# Mutations of a minibinder against a cupin domain-containing protein from Sporomusa

Target sequence: MSKCVKLDSLNWEQVRSGVCRKVVHGEGGTISLNKLAAGHEPKPHQHAHEQIAIILKGRTKFTVGNTVYELQENDIVVIPPNVVHFAEVIGDEDCYNLDVFVPRRGDYVETALGSEK

Starting binder sequence: GLEELARRLSEAFAELMSGEPTRPSAENFAAVIRELREAVDTPEAARLARIYTSAARDIFEEHGLPVELLR

A model of the two together, with the target as the first chain:
Amino acid sequence: MSKCVKLDSLNWEQVRSGVCRKVVHGEGGTISLNKLAAGHEPKPHQHAHEQIAIILKGRTKFTVGNTVYELQENDIVVIPPNVVHFAEVIGDEDCYNLDVFVPRRGDYVETALGSEK
Amino acid sequence: GLEELARRLSEAFAELMSGEPTRPSAENFAAVIRELREAVDTPEAARLARIYTSAARDIFEEHGLPVELLR
């Protein structure tokens, strides 16, 4: 069954101070659009899902295990399953990155449609 | 060096996060942090230690583990 979701019509959900996201599930994967405020506190974490992250706006220092990548718009990092990782915003601009998780992250709740009024 | 200790730190943190953290896994993580602080005197090492300590403190507090191990 096909599905169309317009990210601009979804509410931002705050995950923690300085970090918001919008979540969309498919059958085989999950998309998360993240908004990372400049200066947010990074939180190392891991999960069984492979994560493919693309930077849509801004610059990040992405730490994956013991490797550090400096990423900017259109750069992609592939994070293997079960590897600790975290991101830091470089500079004063907020960073927007889009994550694709494979398989689907059932622990994420799909984001509700935003109120038009 | 820094690269090897960073690898051990990420692995110890991964173990801390897998399932329910245990006192031995907390002690192992704390030992790696202490070793990082003692063996590597660079801004990058200090930054890694600060970031991982902050994240681990949240986990220790949530599970009633002794946060003083992280000093």

All structures and binding effects described here came from prediction rather than measurement.

## Contacts with the target's loop from Glu41 to Gln46

In trial 1, the methionine 17 to arginine variant was predicted to be a stronger binder than the starting design. Met17, on the binder's first helix, had packed against the target's His45 and Gln46. Arginine kept both contacts and added a hydrogen bond to Gln46, suggesting that the site suited a long side chain with a polar tip. This variant became the incumbent, the best design so far.

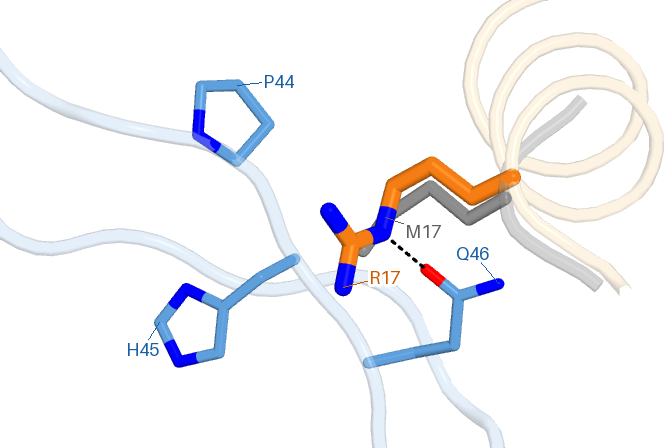
Methionine 17 to arginine beside target Pro44, His45 and Gln46, with the old side chain gray, the new one orange and target residues blue. Each close-up shows one of several predicted models, with close polar atoms joined by dashes; the text follows the consensus of the predictions, so the two can differ.

Trial 2, isoleucine 51 to arginine with serine 54 to arginine, was expected to lose much of the incumbent's affinity. On the third helix, Ile51 had rested against the target's Pro42, Pro44 and Phe86, while Ser54 only grazed its Glu41. No reliable bound structure emerged, and the two mutations could not be separated.

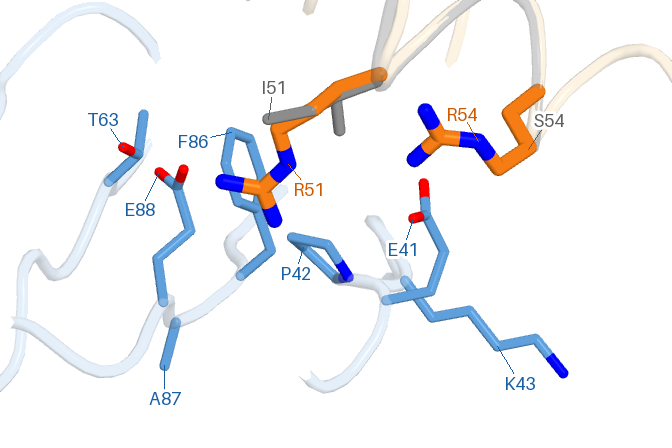
Isoleucine 51 and serine 54 to arginine, overlaid on the earlier pose, near target Glu41, Pro42 and Phe86.

With isoleucine 51 to lysine alone, in trial 3, predicted affinity fell sharply. The binder again could not be placed with confidence. The target's proline and phenylalanine rings offer a nonpolar surface, which probably accommodated isoleucine far better than a charged group that is costly to strip of water.

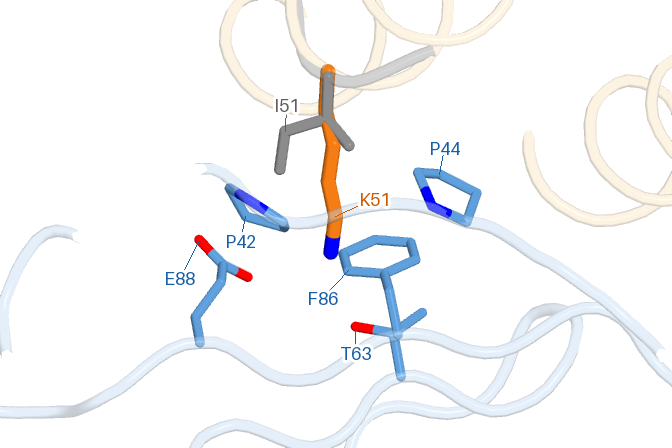
Isoleucine 51 to lysine, overlaid on the earlier pose, near target Pro42, Pro44 and Phe86.

## Around the target's Asn66, Val84 and Gln46

Trial 4, alanine 6 to leucine with serine 25 to glutamine, was computed to leave the binder better able to bind. Leu6 lay against the target's Asn66, as alanine had, and may have covered it more fully. Position 25, on the second helix, made no lasting target contact in either form. Neither mutation was tested alone, and both entered the incumbent.

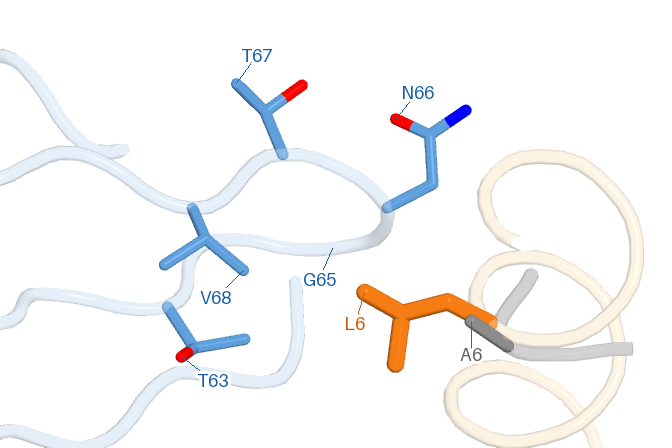
Alanine 6 to leucine beside target Gly65, Asn66 and Thr67.

Trial 5 combined glutamate 3 to arginine, glutamate 44 to aspartate and tyrosine 52 to methionine, which greatly destabilized the modelled complex. No dependable binding geometry was found. The binder's Glu3 and Glu44 had only brushed the target's Asn66 and Val68, respectively, whereas Tyr52 had packed against Pro44, Val84 and Phe86. Loss of the aromatic ring was therefore a plausible but unproven cause.

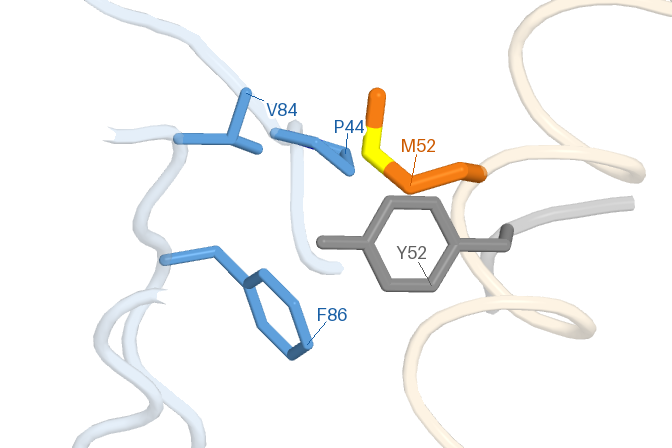
Tyrosine 52 to methionine near target Pro44, Val84 and Phe86.

In trial 6, the variant with alanine 14 to serine and alanine 55 to lysine was predicted to be a far weaker binder than the incumbent. Ala14 had formed a backbone hydrogen bond to the target's Gln46, and Ala55 had sat against its Pro44. The variant had no trustworthy bound structure. Lysine may have crowded the proline, although serine could also have contributed.

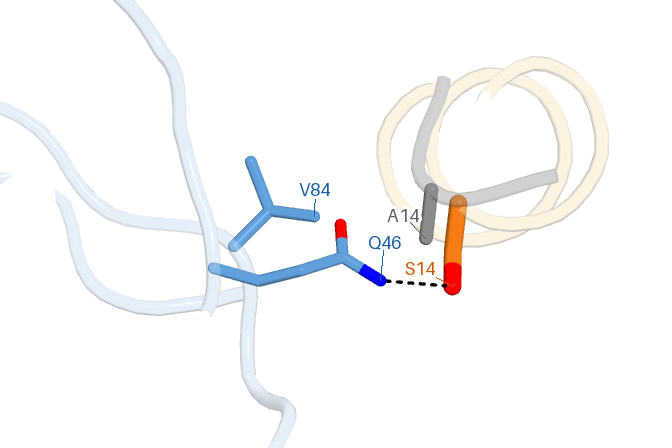
Alanine 14 to serine near target Gln46 and Val84.

Trial 7, alanine 14 to valine, was expected to lose affinity. The backbone hydrogen bond disappeared, and valine made only glancing contact with the target's Gln46 and Val84. The binder's Ser10 also shifted from target Gly65 to Val84, suggesting that the branched side chain had nudged the first helix. The incumbent was retained.

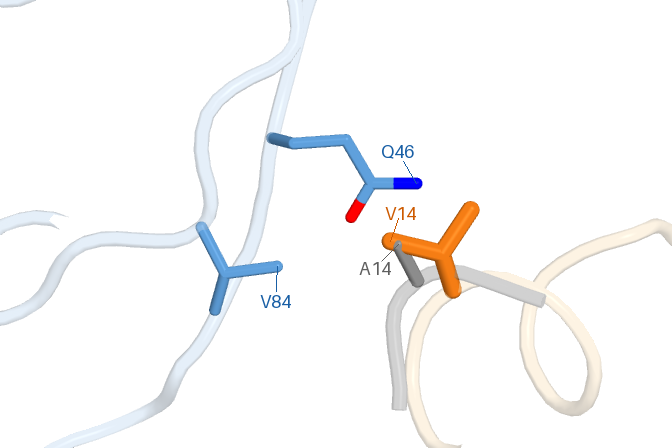
Alanine 14 to valine near target Gln46 and Val84.

With glutamate 3 to threonine, in trial 8, predicted affinity stayed about the same. Threonine packed against the target's Asn66, which glutamate had scarcely reached, but this closer contact brought no evident benefit and the mutation was not kept.

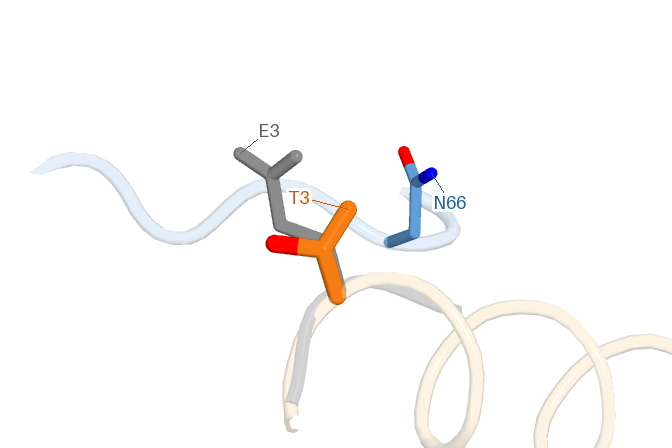
Glutamate 3 to threonine beside target Asn66.

## The target's surface from Thr63 to Val68

Trial 9 combined alanine 14 to valine, valine 32 to isoleucine and leucine 48 to arginine, and was computed to leave the binder better able to bind. Leu48, on the third helix, had only skimmed the target's Thr63 and Phe86. Arg48 packed against Asn66 and hydrogen-bonded to the backbone of Gly65 and Asn66, a natural role for a guanidinium group. Val14 now packed against target Gln46 in place of alanine's backbone bond, and position 32 had no persistent target contact.

Elsewhere, the binder's Glu3 gained a backbone hydrogen bond to Asn66 and Arg47 a hydrogen bond to Thr63, while Arg7, Ser10 and Phe13 lost packing against Asn66, Gly65 and Val84, respectively. Since valine 14 alone had been unfavorable, Arg48 was the likeliest contributor, though it was not isolated. All three mutations were carried forward.

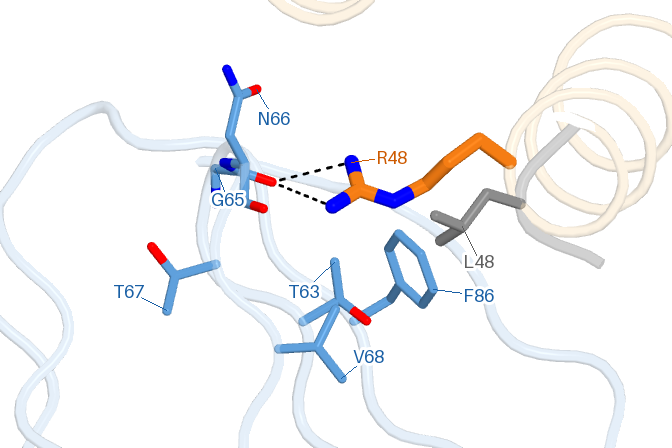
Leucine 48 to arginine near target Thr63, Gly65, Asn66 and Phe86.

Glutamate 44 to aspartate, in trial 10, left the modelled complex about as stable as before and was not adopted. Both acidic side chains lay at the fringe of the target's Val68. This made the mutation an unlikely sole cause of the result in trial 5.

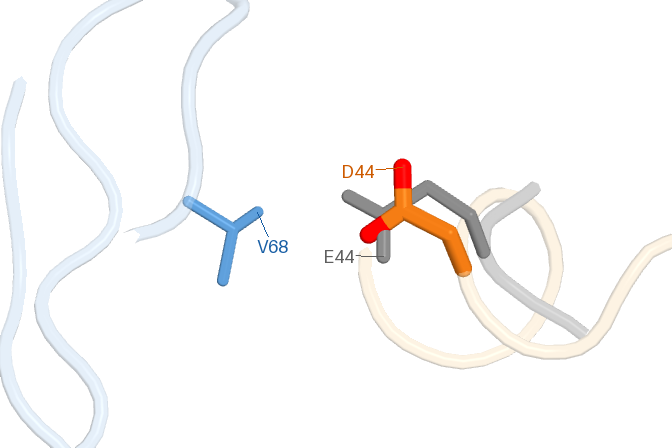
Glutamate 44 to aspartate near target Val68.

## The binder's contacts with Gln46, Glu41 and Asn66

In trial 11, the variant with valine 14 to alanine, arginine 17 to methionine and arginine 48 to leucine was predicted to be a weaker binder than the incumbent. Ala14 recovered its backbone hydrogen bond, and the earlier packing of Arg7, Ser10 and Phe13 returned. However, both replaced arginines' hydrogen bonds were lost, as were those of binder Glu3 and Arg47. The restored contacts apparently did not compensate.

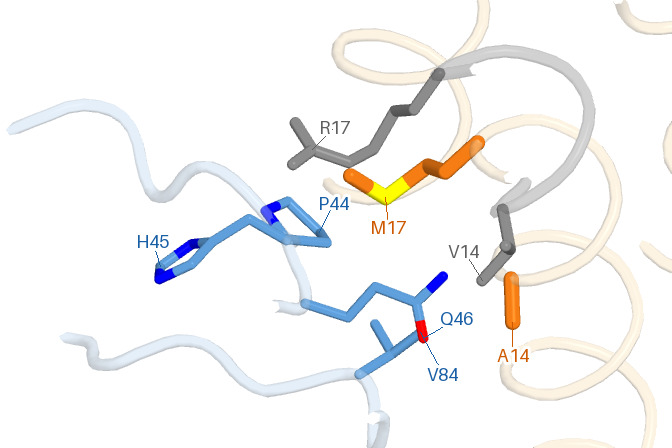
Arginine 17 to methionine and valine 14 to alanine near target His45, Gln46 and Val84.

Trial 12, arginine 17 to methionine alone, was expected to lose affinity. Methionine packed against the target's His45 and Gln46 but could not replace arginine's hydrogen bonds to the Gln46 backbone and side chain. The binder's Leu6 also lost its packing against Asn66. The result mirrored trial 1, and Arg17 stayed.

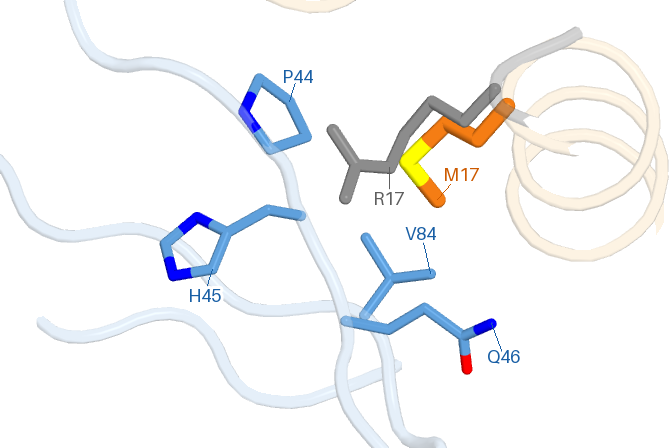
Arginine 17 to methionine beside target Pro44, His45 and Gln46.

With alanine 39 to leucine and serine 54 to alanine, in trial 13, predicted affinity increased. Position 39, in a binder loop, had no steady contact with the target. Ser54 had by then been hydrogen-bonded to the target's Glu41, which alanine barely reached. The contacts did not explain the gain, although alanine generally favors helices more than serine does. Both mutations joined the incumbent.

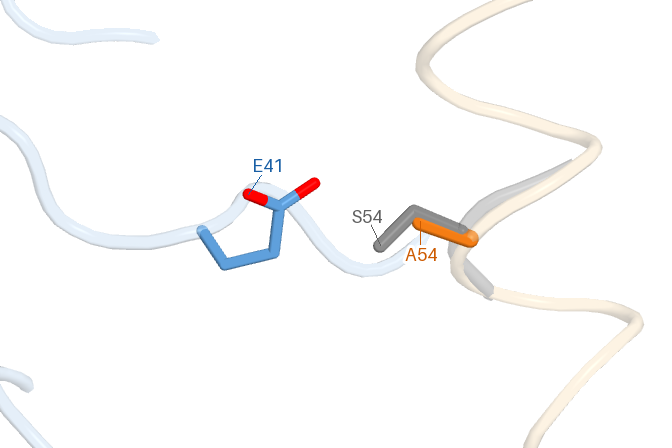
Serine 54 to alanine near target Glu41.

Trial 14, arginine 7 to glutamate with arginine 17 to methionine, was computed to leave the binder less able to bind. Position 7 remained marginal to the target's Asn66. Met17 kept the packing against His45 but lost both packing and hydrogen bonds with Gln46, which, given trial 12, could account for the decline.

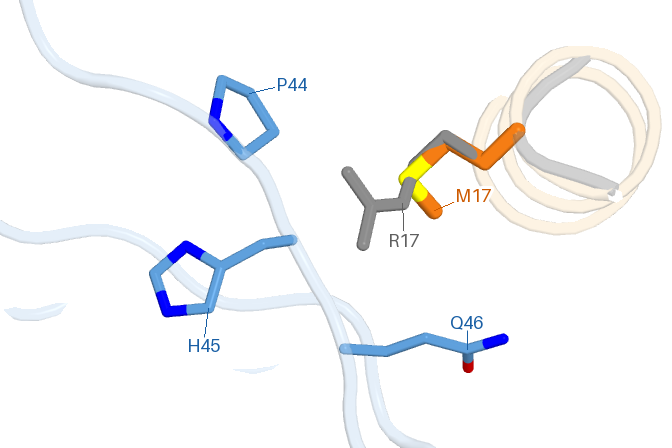
Arginine 17 to methionine near target Pro44, His45 and Gln46.

Arginine 17 to glutamine, in trial 15, strongly destabilized the modelled complex. Glutamine only grazed the target's Pro44, His45 and Gln46, and new packing of binder Arg48 against Asn66 did not make up for this. Polarity alone thus seemed insufficient: methionine had preserved some packing, whereas glutamine preserved neither packing nor hydrogen bonds.

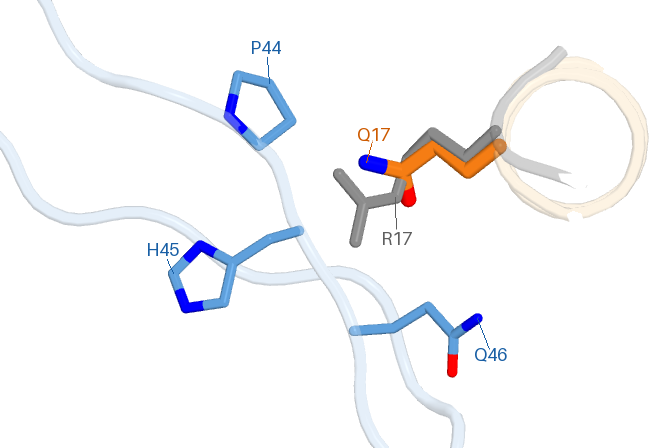
Arginine 17 to glutamine near target Pro44, His45 and Gln46.

## The third helix and the target's Gly65, Asn66 and Phe86

In trial 16, the variant with arginine 7 to asparagine and arginine 48 to leucine was predicted to be a much weaker binder than the incumbent. Asn7 packed against and hydrogen-bonded to the target's Asn66, and Leu48 packed against Phe86. The binder's Ser10 and Phe13 gained contact with Val84, and its Glu44 formed a salt bridge with Lys61. These additions apparently failed to offset the lost backbone hydrogen bonds from position 48 to Gly65 and Asn66, and from Glu3 to Asn66.

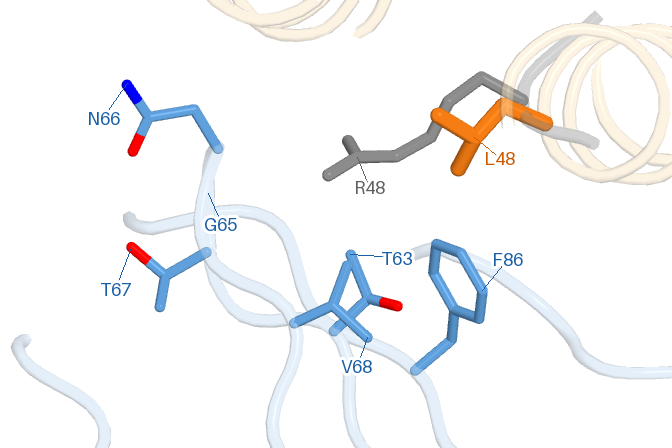
Arginine 48 to leucine near target Gly65, Asn66 and Phe86.

Trial 17, valine 14 to alanine with arginine 48 to leucine, was expected to lose considerable affinity. Ala14 regained its backbone bond to the target's Gln46, and binder Glu3, Arg7 and Ser10 packed against Asn66 or Gly65. Leu48, however, hardly touched Thr63 and Phe86, and the hydrogen bonds of positions 3, 47 and 48 to this region disappeared. Every variant that removed Arg48 fared worse, implicating it without isolating it.

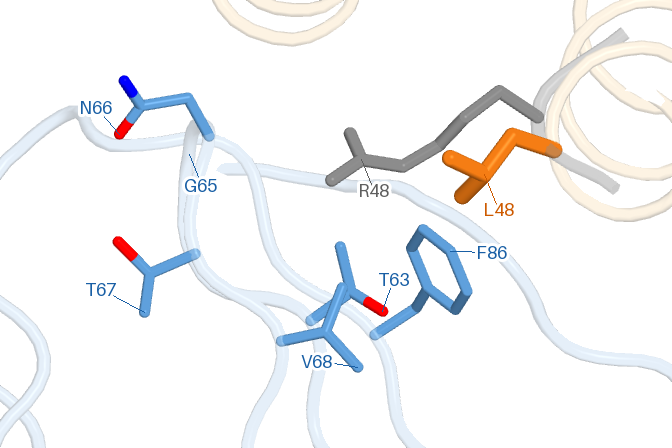
Arginine 48 to leucine near target Thr63, Gly65, Asn66 and Phe86.

With leucine 6 to threonine, glutamate 44 to tyrosine and tyrosine 52 to histidine, in trial 18, predicted affinity dropped steeply. No credible bound arrangement remained. Leu6 had packed against the target's Asn66, and Glu44 had been peripheral to Val68. The smaller, more polar histidine may have covered Pro44, Val84 and Phe86 poorly, but any of the mutations could have contributed.

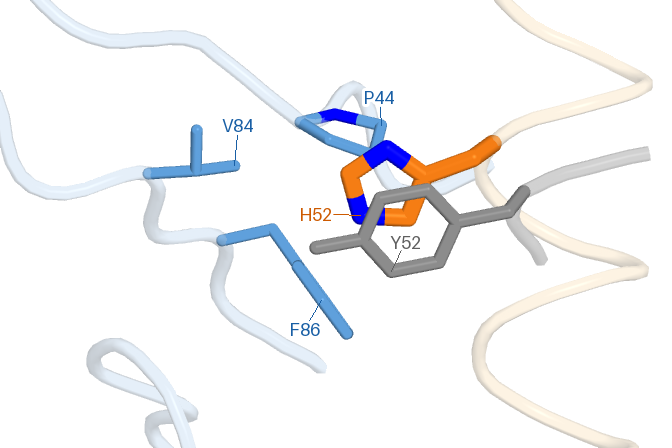
Tyrosine 52 to histidine near target Pro44, Val84 and Phe86.

## The interface as a whole

The best design came from trial 13. It carried Leu6, Val14, Arg17, Gln25, Ile32, Leu39, Arg48 and Ala54, had a confidently modelled interface, and was predicted to bind far better than the starting design.

Its sequence: GLEELLRRLSEAFVELRSGEPTRPQAENFAAIIRELRELVDTPEAARRARIYTAAARDIFEEHGLPVELLR

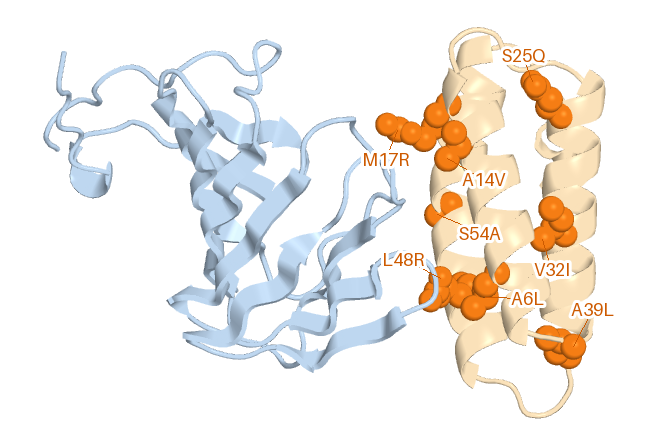
The final complex, with the target pale blue, the binder pale orange and side chains that differ from the start as orange spheres.

The predictions favored a nonpolar core flanked by hydrogen-bonding arginines. The binder's Phe13, Ile51, Tyr52 and Ala55 gathered around the target's Pro44, with Ile51 and Tyr52 extending over Phe86. Charge at position 51 was strongly disfavored. A large aromatic residue at 52 and a small one at 55 also appeared preferable, although these were changed only in combination.

On one flank, the models preferred arginine at 17, with its packing and hydrogen bonds to target Gln46, over methionine and especially glutamine. On the other, they favored designs with Arg48 bonded to the backbone of target Gly65 and Asn66. Binder Glu3 and Leu6 also met Asn66, while Arg47 engaged Thr63 and Glu88 despite lying near the like-charged Lys61. Valine at 14 was favorable only as part of the combination that introduced Arg48. Threonine at 3 and aspartate at 44 made little predicted difference, and trading either flanking arginine for extra contacts elsewhere was consistently disfavored.